# Mutating a nanobody against ferrous iron transport protein A

The target is ferrous iron transport protein A from Bacillaceae: MELTVGQRLKINRVEDGNRMLKRRLLDFGLIEGAVITIQQILPFGGPLILEYEGTTIGMRQSDIKILHMESI

The starting nanobody, numbered sequentially along its chain, is: EVQLLESGGGLVQPGGSLRLSCAASGRTFSISVIGWFRQAPGKGREFVATIFWSDGSTYYGDSVKGRFTISRDNSKNTAYLQMNSLRAEDTAVYYCAAPVVDGGDDVFVFRYGYWGQGTQVTVSS

Predicted structure:
């Protein structure tokens, strides 16, 4: 899935497989039904900056793929 | 708990320079990343720059790349934002931010939850 700054995405499913990553996303509320906004995509292997319910979250761009999401 | 205090803001002419400081206190051993954000009147917060404590990696927003440099001094628990070639569109309140939850070595997901009170930067002729 190609990401674009400003894109709003709804999380449909979170993959099993990386328990620590999944647990951390759960702790932040990034679960099925959550809506996020892409705030910044940093080049050269930089983090993805996203917004969720007024909070700002950074993560590796490669890690976003455990979130199965649809554009809304 | 972590407290962050920004300083170094002020009024500067276009083309000028300023250096902002973000001093961290409290549980600073848990800080794994420091970010700078800015907010102009009537706009949302914009990512400016971030530095990772572990390897010193730096990343910049497109609007400031090549003009701003983020750095750190671990002995003082302080991050710096050197701002050169300032433009009117750089006018904003600048905030530094740090993670609320200490990230594990293998998991790189964090929330910017500790924020300073901000320092005003005004670029005006």
């Amino acid at each position: 899935m190609e990401l674009t700054v400003g894109q709003r995405l709804k999380i449909n499913r979170v993959e099993d497989g990386n328990r620590m990553l999944k647990r951390r996303l759960l702790d932040f509320g990034l679960i099925e039904g959550a809506v996020i906004t892409i705030q910044q995509i940093l080049p050269f292997g930089g983090p993805l900056i996203l917004e969720y319910e007024g909070t700002t979250i950074g993560m590796r761009q490669s890690d976003i793929k455990i979130l199965h999401m649809e554009s809304i | 708990e972590v407290q962050l205090l920004e300083s170094g803001g002020g009024l500067v002419q276009p083309g000028g320079s300023l250096r902002l400081s973000c001093a961290a206190s409290g549980r600073t051993f848990s800080i794994s990343v420091i970010g700078w954000f800015r907010q102009a009147p009537g706009k949302g917060r914009e990512f400016v720059a971030t530095i990772f404590w572990s390897d010193g990696s730096t990343y910049y927003g497109d609007s400031v790349k090549g003009r701003f440099t983020i750095s750190r001094d671990n002995s003082k628990n302080t991050a710096y934002l050197q701002m050169n070639s300032l433009r009117a569109e750089d006018t904003a309140v600048y905030y530094c931010a740090a993670p609320v939850v200490d990230g594990g070595d293998d998991v790189f997901v964090f929330r910017y939850g500790y924020w300073g009170q901000g320092t005003q930067v005004t670029v005006s002729s």

Every structure and binding effect described here is a computational prediction, not a measurement.

## Y59F and F110Q

Following Y59F and F110Q, predicted binding to the target is reduced. In the starting binder, Y59 of CDR2 rests on target L42, G46 and P47, while F110 of CDR3 covers target G58 and pairs with its backbone. The mutant loses a hydroxyl at one site and a ring at the other, and has no reliable pose to show which matters. We keep the starting design.

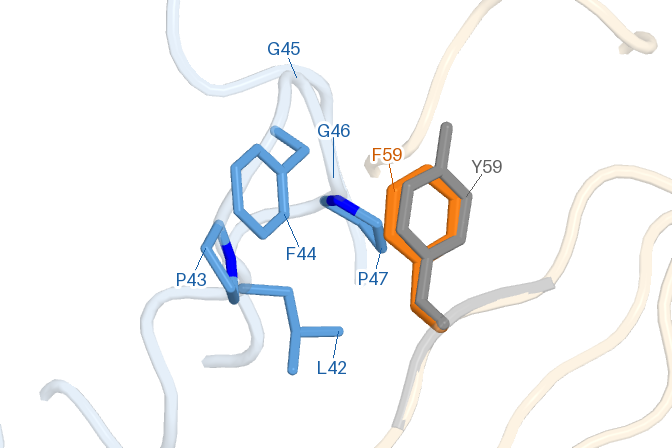
Y59F is overlaid on the earlier pose near target L42, G46 and P47, with the old side chain gray, the new one orange and target residues blue. Dashes in these pictures mark polar contacts in a single prediction; some don't hold up in repeat predictions, and the text doesn't count them.

## G103L and F110L

For G103L with F110L, the computed verdict is a loss, and neither is kept. Binder G103 has no stable contact to give up, and the mutant cannot be placed with confidence. Leucine may cover target G58 less well than a flat ring does, though replacing the binder's glycine could also restrict CDR3.

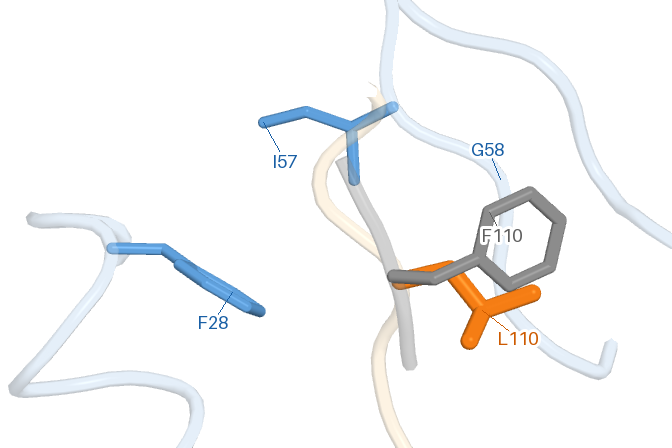
F110L is shown with target F28, I57 and G58.

## V109F

V109F is predicted to destabilize the complex, so the valine stays. It sits among target L21, R24, L25, F28 and M59, between helix and strand, and makes a backbone hydrogen bond to R24. The mutant's pose is uncertain, but I suspect phenylalanine is too bulky for this largely hydrophobic pocket.

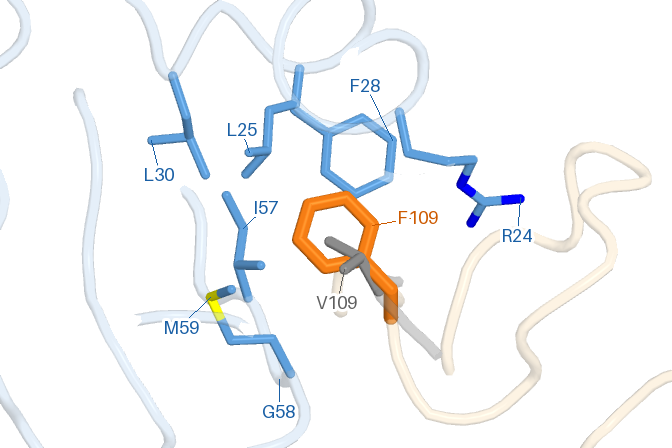
V109F is shown with target R24, L25, F28 and M59.

## Y59L and F108R

With Y59L and F108R present, the binder's hold is expected to loosen, and we drop both. Binder F108 lies against target R60, their backbones hydrogen bonded, so arginine here could bring like charges together. Leucine also removes the ring lying on target L42 and P47. No dependable pose emerges to separate these explanations.

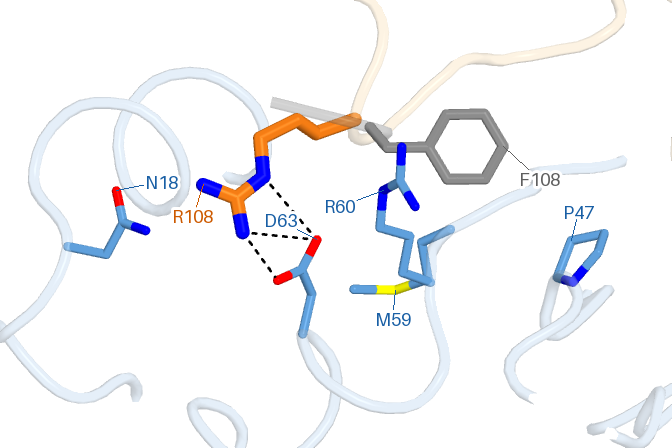
F108R is shown with target M59, R60 and D63.

## F52L, Y59I and Y112E

Predicted affinity after F52L, Y59I and Y112E falls far below that of the starting design, which stands. Three binder rings go at once: F52 and Y59, which both touch target P47, and Y112, which lies on target T56 and pairs with its backbone. Lost aromatic packing is a plausible cause, although the new contacts cannot be established.

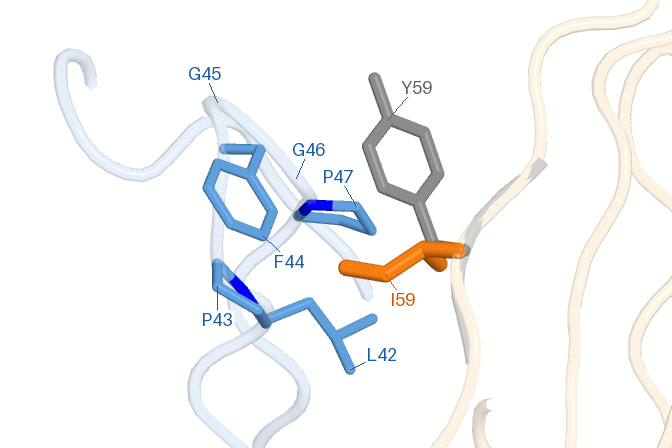
Y59I is overlaid on the earlier pose beside target L42, G46 and P47.

## F110Y

Following F110Y, modelled binding is greatly enhanced, making this the best design so far. Tyrosine keeps both the packing and the backbone hydrogen bond with target G58. Elsewhere, binder R45 gains a hydrogen bond to target T56, binder V101 leaves target R24 and F28, and binder V107 leaves target M20. The added hydroxyl is the only chemical difference, yet it has no evident partner, so the contacts do not fully explain the gain.

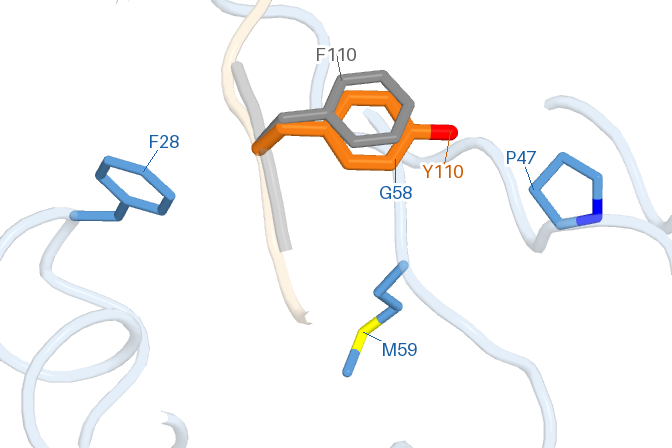
F110Y is shown with target F28, P47, G58 and M59.

## D106S, F108D and Y112H

The computed verdict on D106S, F108D and Y112H is a heavy loss against the F110Y design, and none is kept. Beforehand, binder D106 grazes target R24, while binder F108 and Y112 lean on target R60 and T56. Aspartate might seem a good partner for that arginine, but no convincing pose supports the idea, and any of the three mutations could be responsible.

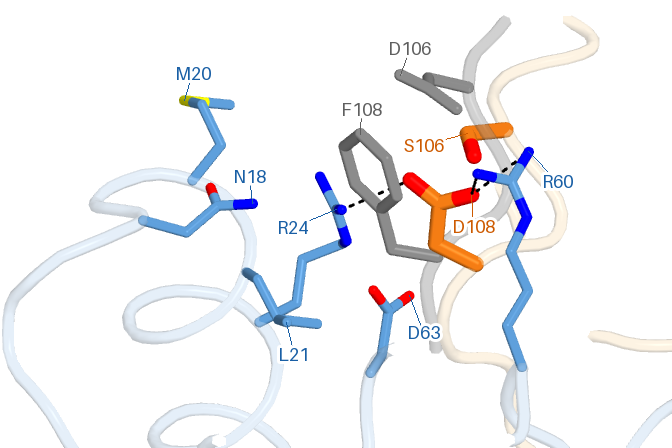
F108D and D106S are shown with target R24, R60 and D63.

## Y59R, G104M and Y112F

With Y59R, G104M and Y112F, the modelled hold loosens sharply, and we discard the set. Binder Y59 covers target L42, G45, G46 and P47, an uncharged patch that probably suits a ring better than arginine. Binder G104 has no lasting contact, and Y112F removes only a hydroxyl. The mutant's placement is too uncertain to divide the blame.

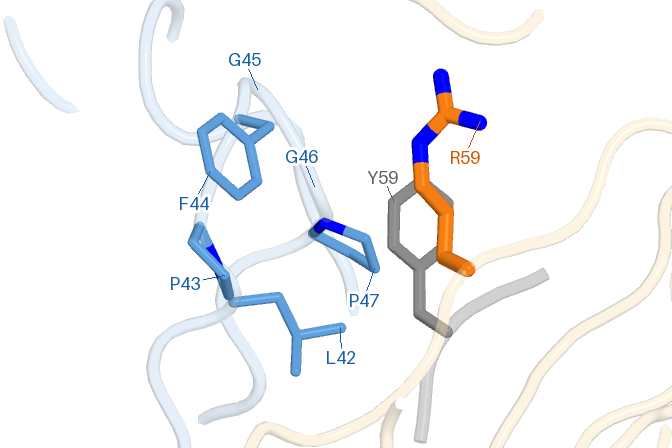
Y59R is shown with target L42 through P47.

## Y112R

Y112R is predicted to destabilize the complex severely, so the tyrosine stays. Arginine could in principle make the same backbone hydrogen bond with target T56, yet the mutant finds no settled pose. Since this mutation comes alone, I infer that the tyrosine side chain itself matters, perhaps by packing against that threonine and steadying the paired backbones.

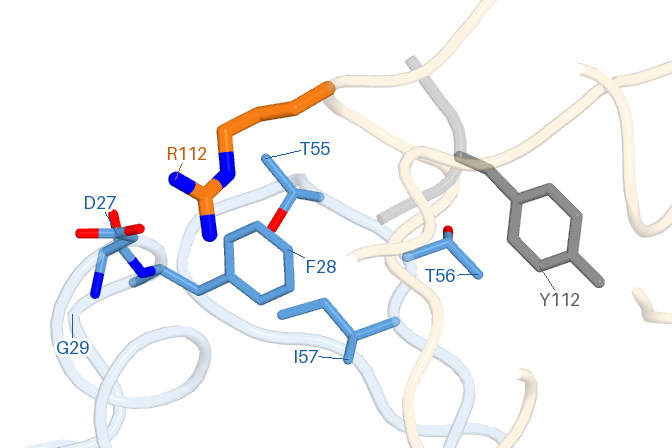
Y112R is overlaid on the earlier pose near target F28, T55, T56 and I57.

## T58A, V107G and F108S

Predicted affinity increases after T58A, V107G and F108S, and all three join F110Y in the best design so far. Where binder F108 rested against target R60, serine makes a backbone hydrogen bond with it and another hydrogen bond to target D63. Binder G107 now brushes target R60, binder position 58 stays out of steady contact, and binder D102 loses its salt bridge to target R24. A small polar residue may suit this charged edge, but serine is not tested alone.

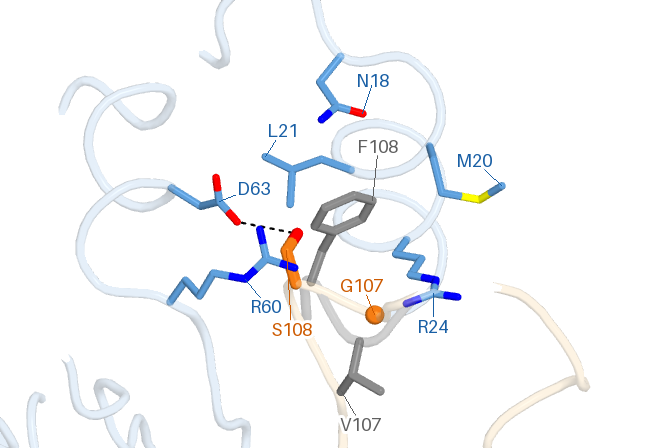
F108S and V107G are shown with target L21, R60 and D63.

## V33P

Following V33P, predicted binding is essentially unaltered, and the mutation is not carried forward. Neither residue at this CDR1 position makes steady contact with the target. The hydrogen bond from binder S108 to target D63 disappears, which suggests that it contributes little.

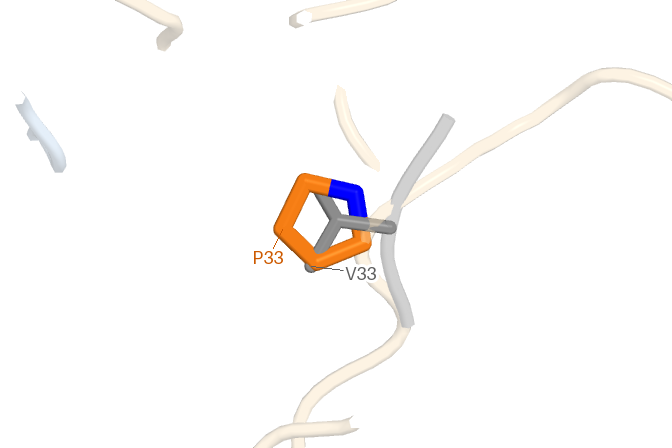
V33P is shown with no target residue near enough to draw.

## P99A and G104D

For P99A with G104D, the computed verdict is a gain, and we keep both. Neither original residue touches the target consistently, nor does the new alanine. Binder D104 just reaches target M20, and binder S108 again loses its bond to target D63. These contacts explain little, though an acid may be welcome near the arginines of the target helix, and removing proline may relax the loop.

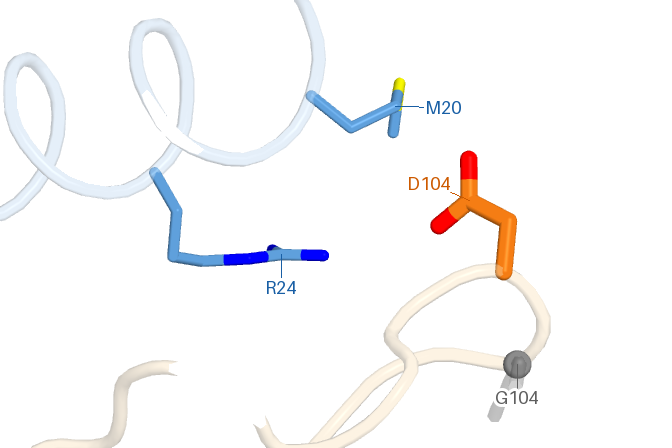
G104D is shown with target M20 and R24.

## D102L and Y110D

Together, D102L and Y110D strongly destabilize the modelled complex and are dropped. Binder D102 has no persistent contact by now, whereas Y110 covers target G58. Trading that ring for a short, charged side chain seems the likelier cause, though there is no trustworthy pose to check.

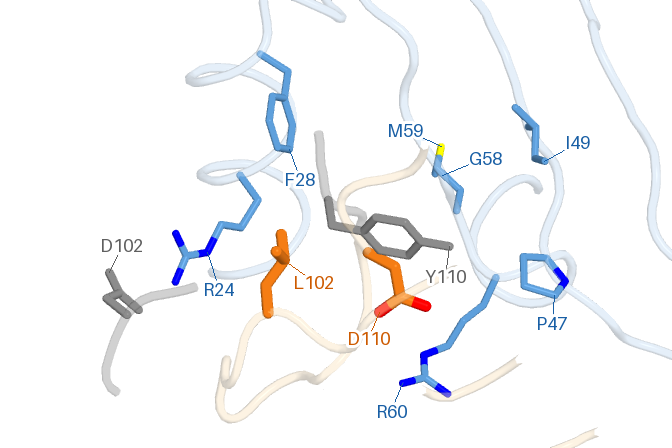
Y110D and D102L are shown with target R24, F28 and G58.

## S108A and Y110V

With S108A and Y110V present, the hold is expected to loosen greatly, so neither is retained. Binder V110 still touches target G58 and pairs with its backbone. However, binder A108 loses the backbone bond to target R60 and only skims that region, and binder Y59 slips off target G45. Pairing with the target's glycine is apparently not enough by itself, and either mutation could account for the loss.

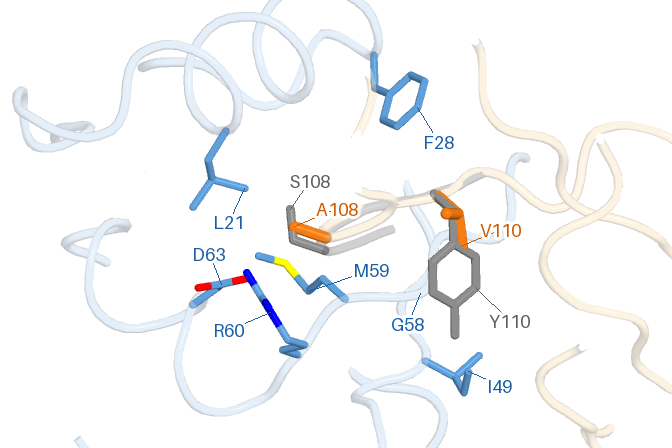
Y110V and S108A are shown with target G58, M59, R60 and D63.

## S108H and Y112E

Against the best design so far, predicted affinity decreases steeply after S108H and Y112E, and both are set aside. The original residues pair with the backbone of target R60 and T56, respectively, while the mutant has no clear placement. Losing the tyrosine could suffice, judging from Y112R, so this says little about histidine.

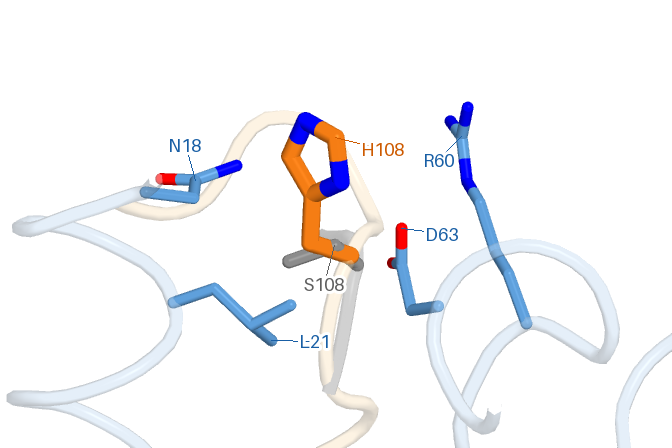
S108H is shown with target N18, L21, R60 and D63.

## D106N and V109I

Following D106N and V109I, computed binding is about the same, and the pair is not adopted. Binder position 106 exchanges a salt bridge with target R60 for a backbone hydrogen bond. Isoleucine keeps the valine's contacts with target R24, F28 and M59, trades L21 for I57, and adds a backbone hydrogen bond to R24. The pocket seems to tolerate one more aliphatic carbon, unless the two mutations offset each other.

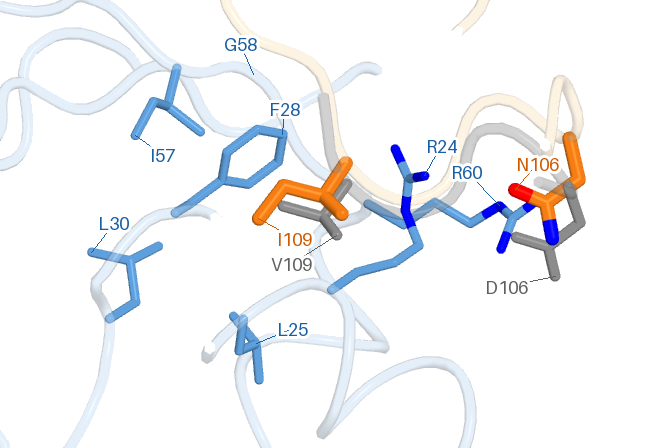
V109I and D106N are shown with target R24, F28, I57 and R60.

## Y59S, Y110N and R111K

The predicted verdict on Y59S, Y110N and R111K is a large loss, and we keep none. Both binder tyrosines give way to small polar residues, and lysine replaces the arginine lying against target F28, T55 and I57. Lysine preserves the charge but lacks the flat guanidinium group. All three mutations may cost packing, though the mutant's contacts are unresolved.

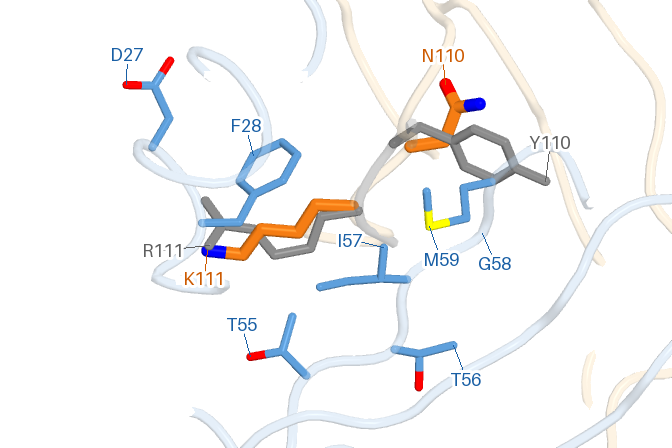
R111K and Y110N are shown with target F28, T55, I57 and G58.

## S32Y and V101L

S32Y and V101L are predicted to stabilize the complex, and both enter the best design so far. Neither original residue has a steady contact. Afterwards, binder Y32 lightly touches target R60, binder L101 remains without a regular partner, and binder D106 gains a backbone hydrogen bond to target R60. The benefit may come indirectly through loop shape, and cannot be assigned to either mutation.

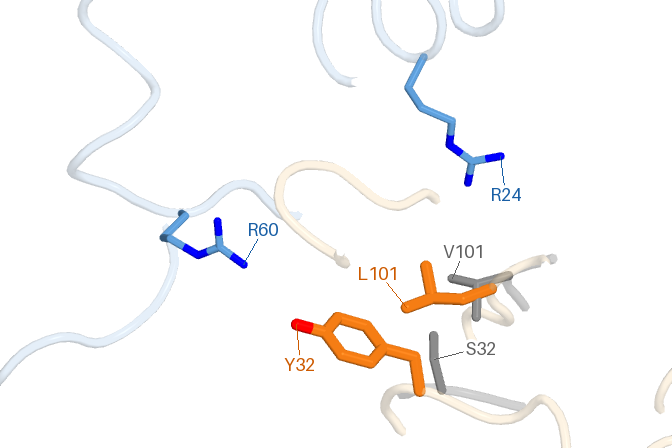
S32Y and V101L are shown with target R24 and R60.

## D104Y and Y110T

Modelled affinity after D104Y and Y110T falls far below that of the best design so far, and both are rejected. Binder D104 by now rests on target M20 and forms a salt bridge with target R23, which tyrosine cannot reproduce. Threonine also removes the ring over target G58. With no reliable pose, both remain plausible causes.

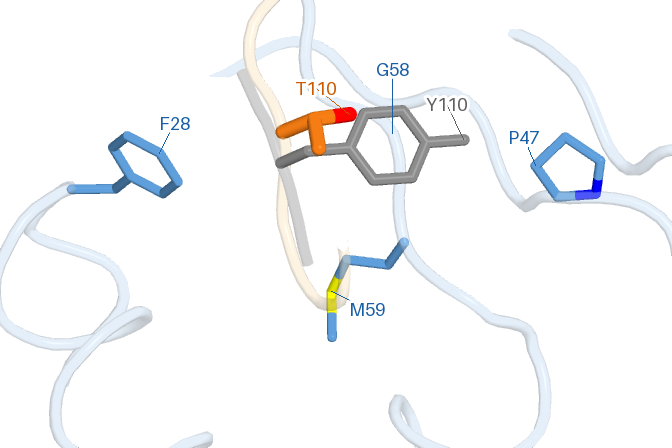
Y110T is shown with target F28, P47, G58 and M59.

## The final design and what the target wants

The best design overall carries S32Y, T58A, P99A, V101L, G104D, V107G, F108S and F110Y. It has a confidently modelled interface and is predicted to bind far better than the start.

Its sequence is: EVQLLESGGGLVQPGGSLRLSCAASGRTFSIYVIGWFRQAPGKGREFVATIFWSDGSAYYGDSVKGRFTISRDNSKNTAYLQMNSLRAEDTAVYYCAAAVLDGDDDGSVYRYGYWGQGTQVTVSS

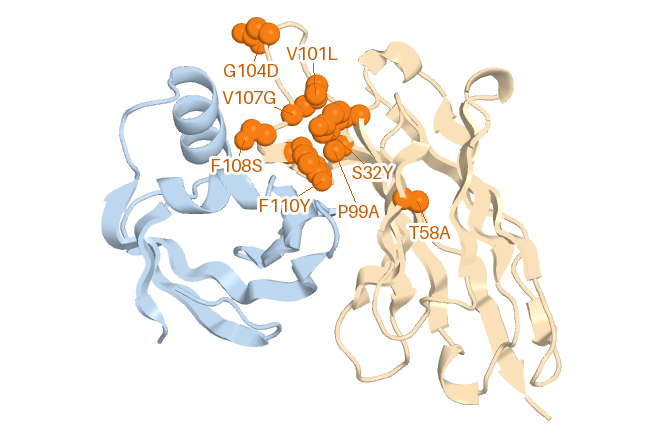
The whole final complex is shown with the target pale blue, the binder pale orange and side chains that differ from the start as orange spheres.

The predictions favor a CDR3 that runs along the target's strand and adjoining loop, with binder S108, Y110 and Y112 pairing backbone to backbone with target R60, G58 and T56. Tyrosine at binder positions 110 and 112 has support from single mutations. At 110, a broad ring probably fills the space left open by the target's glycine. Binder position 109 favors a modest aliphatic residue, valine or perhaps isoleucine, against the target helix, while binder R111 lies on target F28, T55 and I57.

A second patch is aromatic: binder F47, F52 and Y59 cover the surface around target L42 and P47. The framework also contributes F37 against target T56 and R45 bonded to target Q39. At the charged rim, the favored design has serine at 108 and the acids D104 and D105 paired with target R23 and R24, although none of these is tested alone.

The predictions argue most directly against phenylalanine at binder position 109 and arginine at 112. Every mutant that replaces binder Y59 or Y112, or removes the ring at 110, also fares worse, mostly alongside other mutations. They favor preserving this core and varying the loop positions around it.